# Fitting a nanobody to a zinc-binding dehydrogenase

How do you grip a surface where small nonpolar side chains sit among charged ones? A binder has to cover the greasy patch while leaving each nearby charge either a partner or access to water. That is our problem at this site on a zinc-binding dehydrogenase from Enterobacteriaceae.

Here is the target: ECFAIGAHAVRRAEIKAEQNVLVVGAGPIGLATAAIARAKGAHVVVADIDCLRRQHVVDHLAINVFDPTQEGFIAALSEVFGGELACVVLDATGNKASMSHDVNLIRHGGKIVFIGLYIGELVIDDPTFHKKETTLLSS

And here is our starting nanobody: QVQLVESGGGLVRTGGSLRLSCAASGSSLGVGAMKWYRQAPGLQREWIATIDDDGDAYYASSVEGRFTGSRENEETVYLYLNNLEPEDTAVYYCEVYVISSLNPYWGQGTQVTVSS

Co-folded model of the target and the binder:
Amino acid sequence: ECFAIGAHAVRRAEIKAEQNVLVVGAGPIGLATAAIARAKGAHVVVADIDCLRRQHVVDHLAINVFDPTQEGFIAALSEVFGGELACVVLDATGNKASMSHDVNLIRHGGKIVFIGLYIGELVIDDPTFHKKETTLLSS
Amino acid sequence: QVQLVESGGGLVRTGGSLRLSCAASGSSLGVGAMKWYRQAPGLQREWIATIDDDGDAYYASSVEGRFTGSRENEETVYLYLNNLEPEDTAVYYCEVYVISSLNPYWGQGTQVTVSS
Repeated sequence: ECFAIGAHAVRRAEIKAEQNVLVVGAGPIGLATAAIARAKGAHVVVADIDCLRRQHVVDHLAINVFDPTQEGFIAALSEVFGGELACVVLDATGNKASMSHDVNLIRHGGKIVFIGLYIGELVIDDPTFHKKETTLLSS
Repeated sequence: QVQLVESGGGLVRTGGSLRLSCAASGSSLGVGAMKWYRQAPGLQREWIATIDDDGDAYYASSVEGRFTGSRENEETVYLYLNNLEPEDTAVYYCEVYVISSLNPYWGQGTQVTVSS
């Protein structure tokens, strides 16, 4: 189930090998998505605010993981991605704050894919959305 | 359990060519992208090429135009090394991910030596 959801998201995003991919949310869907993206040959980073979930990634996957609320997160992400931000952000949180913030985590021309469902309205900073020429997808 | 075997290395003169292969065996599930790295003595391992599950190839700038990757089938890729130079001397490694595994698989490497 989680692997099917992750596979669909990776297909929706048209993820290619060597692309920089950030998966936000290290729950079962997020981890399955990360594993599939990595198998496609992408450079995958995971972010989650929960320290236990981050430790699980460290213990079980060869994938960089960060706390997205930690000071210096964007700089650390850029360093791992070779000086740029994510080509694709796959957000499996279903969290309004996380989903609204994703536009700040992509590079120019990047894609955001919402995997997690949020019941309500999302507000996105329009100047940033336009400046980055963002593509926003649901999955 | 997945086993990776790199082969095709050897000694070649400057300007020569070699074909490396990476074969994965022992997996009941499809093999994903297969990546080539190399490591010269005293240097860090360097990514040089990726051949994805669709057979598309991606290259590091240091080898683009000289090296060509191809995928024969789900378990086997080739890396054609052309116009070799002494700086290409290294052990060449293959890395692969399969969906059923939490960690990548690596081969033991194959030595390429380019003499002047």

Every structure and outcome is computed rather than measured, with binding judged from predicted complexes. Numbering runs sequentially along each chain and follows no antibody scheme.

At the start, binder K35, W47 and T50 gather around target E18, while the binder's CDR3 loop lies against helical residues. Each design mutates the best so far, which we call the template.

## CDR3 and the charged residues around it

We begin with V98P in CDR3, where valine has no steady target contact. In silico, this mutation should raise affinity, and it enters the template. Proline only grazes target R38 and A39, but binder Y97 gains a hydrogen bond to R38, and binder I99 settles against target I36 and A39. Binder D53 and D54 lose their salt bridges to target K40. Proline probably helps by shaping the loop.

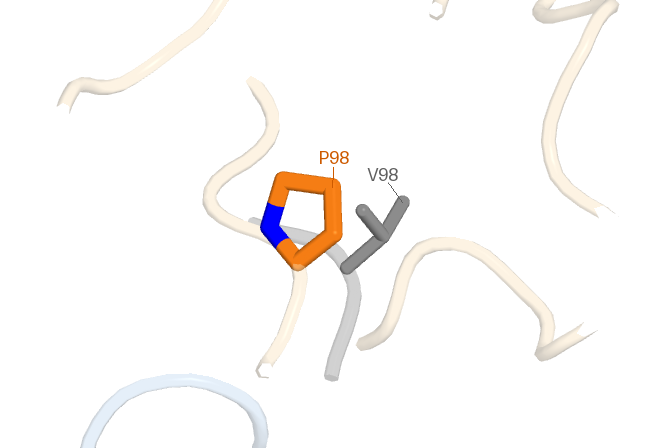
V98P, with the old side chain in gray and the new in orange; target residues, blue in close-ups, are too distant to appear here. Here and below, any dashes link polar atoms that lie close in one sampled model; a bond that most other predictions lack is treated as absent in the text.

Next we pair K35N with Y97R. In CDR1, K35 forms a salt bridge with target E18 and a hydrogen bond to the backbone of target G41; Y97 holds target R38. If both mutations are introduced, the predicted verdict is severe impairment. No reliable pose emerges. Losing the bridge and placing two arginines together could each be responsible.

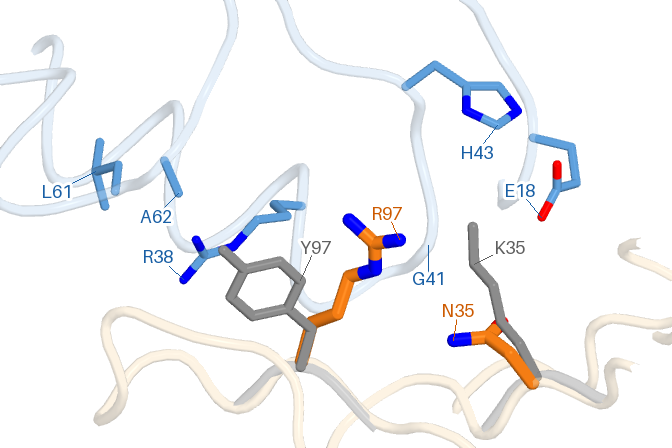
K35N and Y97R, laid onto the template's pose near target E18, R38 and G41.

Now take I99L, where isoleucine rests against target F3, A35, I36 and A39. Compared with the template, the predicted outcome is a wash, so isoleucine stays. Leucine keeps all those partners except F3, which suggests that this nonpolar patch accepts either shape.

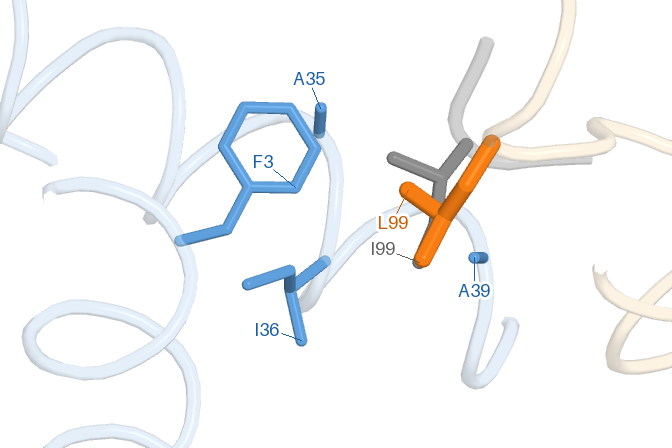
I99L beside target F3, A35, I36 and A39.

P98I replaces the proline that brushes target R38 and A39. Checked in silico, it looks like a downgrade. Isoleucine makes no steady contact, and binder I99 loses target F3 and I36, although the salt bridges to target K40 return. Apparently the loop arrangement that proline supports matters more than those bridges.

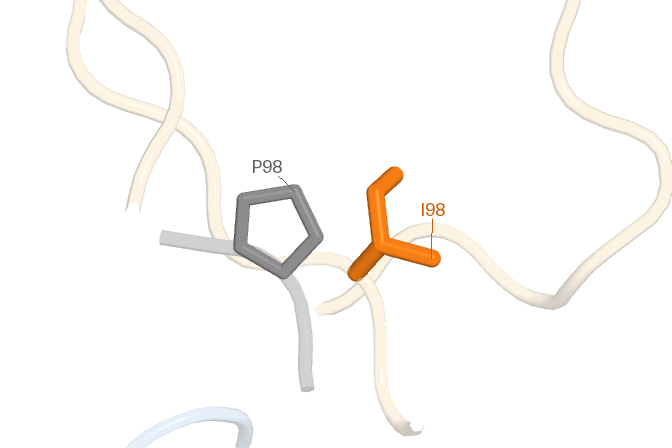
P98I, with no target residue near enough to draw.

Y97D swaps out a tyrosine that lies against target R38 and hydrogen-bonds to it. Predicted affinity is essentially unaltered, and the template keeps tyrosine. Aspartate still touches R38 without the hydrogen bond; attraction between opposite charges may compensate.

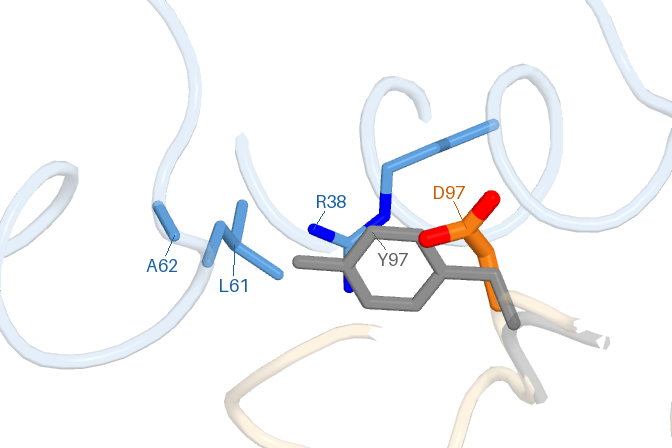
Y97D beside target R38, L61 and A62.

What about an acid two positions along? I99E replaces the isoleucine covering target F3, A35, I36 and A39. Modelled engagement of the target wanes. Glutamate retains only I36, probably because this patch offers a carboxylate nothing in exchange for its water.

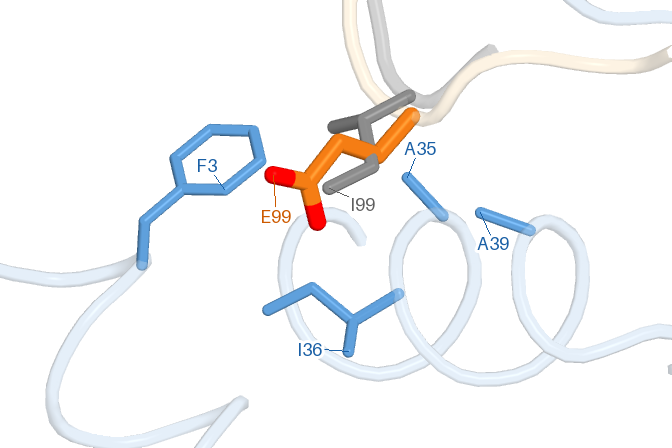
I99E beside target F3, A35, I36 and A39.

Now we combine D52N and Y97H. D52, in CDR2, only skims target A17 and K40, while Y97 holds target R38. In silico, the pair should lower affinity sharply. Yet asparagine keeps the same light contacts, and histidine keeps both the packing and the hydrogen bond. The contacts do not explain this loss, and we cannot assign it to either mutation.

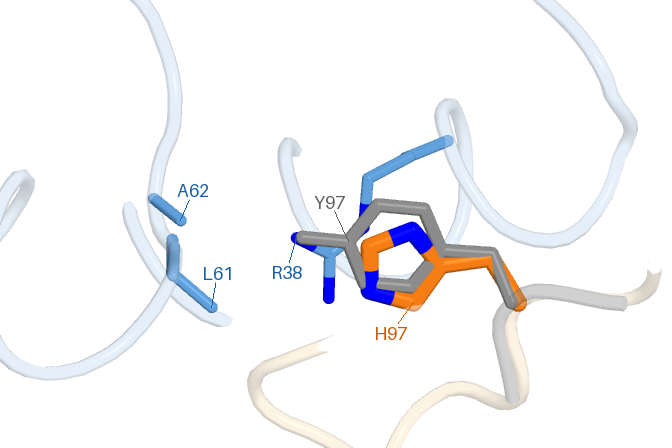
Y97H beside target R38, L61 and A62.

The next design carries K35L and L102Y, replacing the lysine paired with target E18 and a CDR3 leucine resting on target H60. With both introduced, the computed verdict is heavy impairment. The binder finds no trustworthy placement. Leucine cannot reproduce lysine's polar bonds, though the bulkier tyrosine may also contribute.

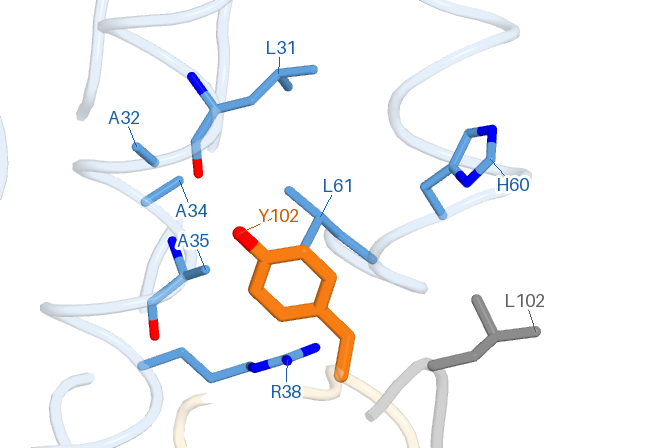
L102Y, laid onto the template's pose near target A35, R38, H60 and L61.

## Along the helix bearing target A35 and A39

S101L changes a CDR3 serine that has a backbone hydrogen bond with target R38. Against the template, the predicted outcome is a gain, and we carry it forward alongside V98P. Leucine nestles among target L31, A34, A35, L61 and I63, and its backbone hydrogen-bonds to that of target A62. Burying this nonpolar surface likely outweighs the packing that binder I99 loses on target I36 and A39.

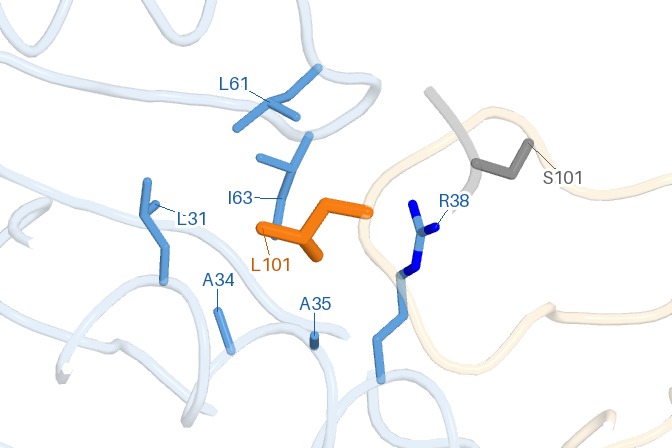
S101L, with the old binder laid onto the new pose, among target L31, A34, A35, R38, L61 and I63.

A33G removes one methyl group in CDR1, where alanine makes a backbone-to-backbone hydrogen bond with target A39. Checked computationally, it looks like a major downgrade, with no dependable pose. Glycine could make the same bond in principle, so added flexibility or the missing methyl's support may be the trouble.

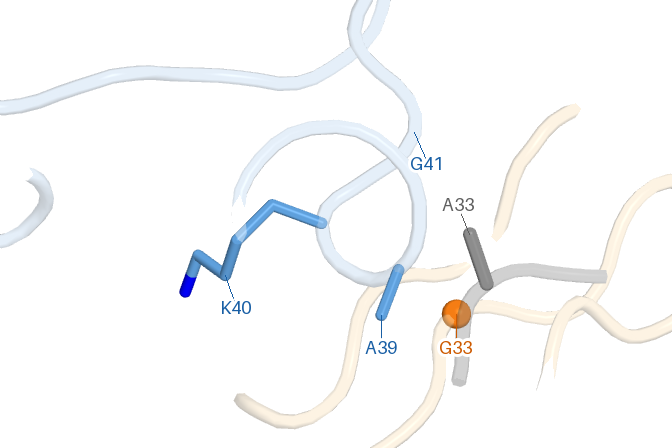
A33G beside target A39, K40 and G41.

Now consider I99L with N103R, both in CDR3. In this template I99 only grazes target A39, and N103 lies against target A62. Predicted affinity is improved, and both mutations join the template. L99 covers target F3, A35, I36 and A39, R103 just brushes target L61, and binder E95 gains a salt bridge to target R38, although binder K35 also comes near that arginine. Restored packing is a plausible reason, but I99L alone is neutral in the earlier template, so neither mutation gets sole credit.

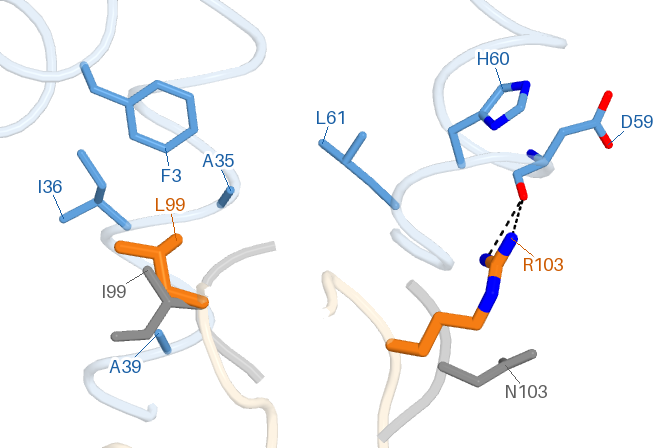
I99L and N103R, with target F3, A35, I36, A39, D59, H60 and L61.

We then try K35L with L99Y, changing the partner of target E18 and the leucine on the patch around target I36. Computed engagement falls steeply, leaving no credible complex. The salt bridge becomes impossible, and tyrosine may crowd the helix; this design cannot separate the two effects.

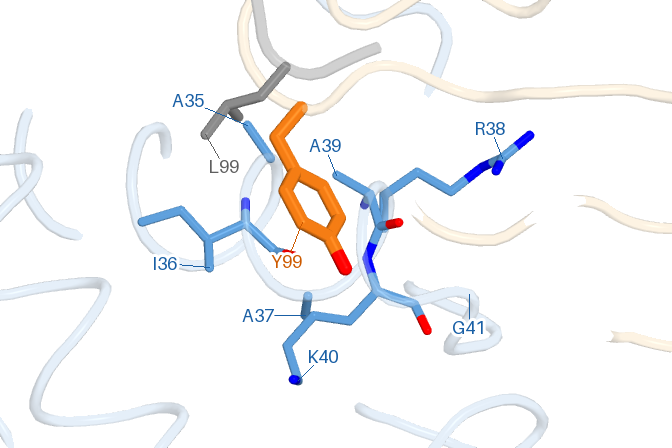
L99Y, laid onto the template's pose along target A35 through G41.

## Around target E18 and R38

Y58F removes a hydroxyl from a CDR2 tyrosine that leans on target K16 and A17. In silico, it should not appreciably alter affinity, and the template stands. Phenylalanine keeps A17 and loses K16, so the hydroxyl seems to contribute little.

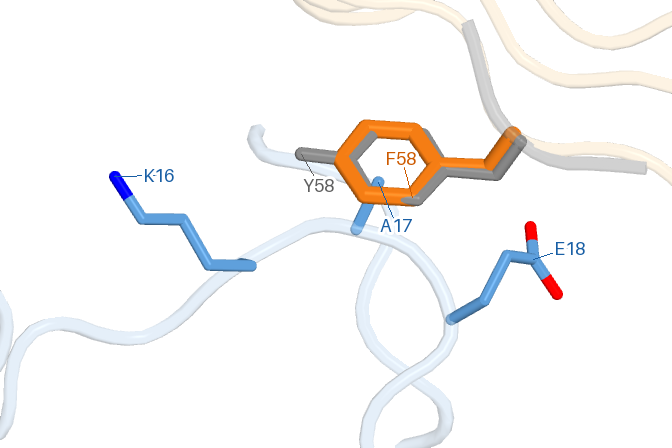
Y58F beside target K16, A17 and E18.

K35V, on its own, replaces the lysine bonded to target E18 and G41. If we introduce it, the predicted verdict is severe impairment. No convincing pose survives, and here no second mutation shares the blame. Valine removes the like charge near target R38, but lysine's polar bonds appear to be worth far more.

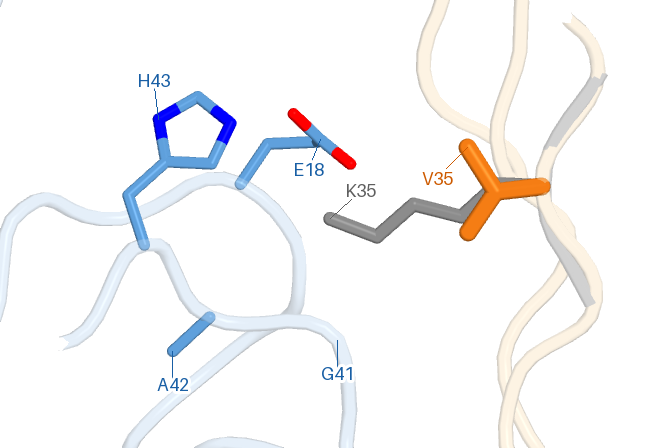
K35V, laid onto the template's pose near target E18, G41, A42 and H43.

K35T with L99Y offers a polar replacement for that lysine, while again changing the leucine on target F3, A35, I36 and A39. Relative to the template, the modelled outcome is a large loss. The binder's placement is again uncertain. Threonine is uncharged and probably too short to stand in for lysine, while tyrosine's share remains unknown.

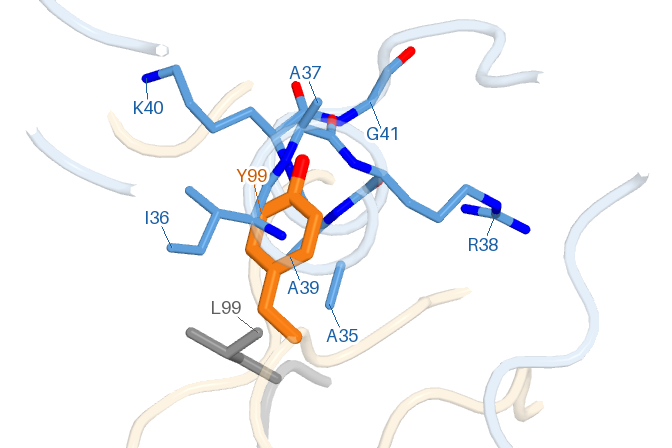
L99Y from this pair, laid onto the template's pose near target A35, I36 and A39.

Y97K replaces a ring that now touches target R38, A39 and L61 and hydrogen-bonds to the backbone of L61. Checked in silico, it looks like a steep downgrade. Lysine keeps only R38, and binder E95 loses its salt bridge to that arginine. Charge repulsion is a likely cause, consistent with the tolerance of aspartate here, though that comes from an earlier template.

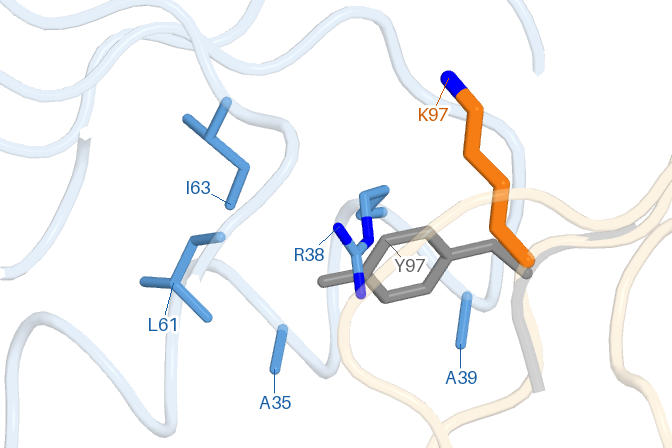
Y97K beside target A35, R38, A39, L61 and I63.

## The whole interface

The best design carries V98P, I99L, S101L and N103R, and is predicted to bind far better than the start.

Its sequence is: QVQLVESGGGLVRTGGSLRLSCAASGSSLGVGAMKWYRQAPGLQREWIATIDDDGDAYYASSVEGRFTGSRENEETVYLYLNNLEPEDTAVYYCEVYPLSLLRPYWGQGTQVTVSS

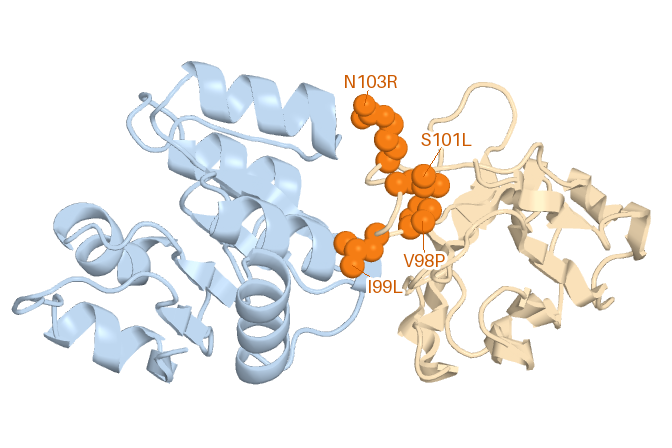
The final complex, with the target pale blue, the binder pale orange and the mutated side chains as orange spheres.

So what does this target want? The predictions favor a polar anchor beside well-fitted nonpolar packing. Binder K35 supplies a long, positive side chain for target E18 and G41, with binder W47 and T50 also hydrogen-bonding to E18. Alanine is preferred to glycine at binder position 33, and either tyrosine or phenylalanine serves at 58.

In CDR3, the predictions favor proline at 98, an aliphatic side chain at 99 and leucine at 101, with E95 and Y97 meeting target R38. Binder R103 comes along, but its own contribution is untested. They argue against replacing binder K35, putting an acid at 99 or putting a positive charge at 97.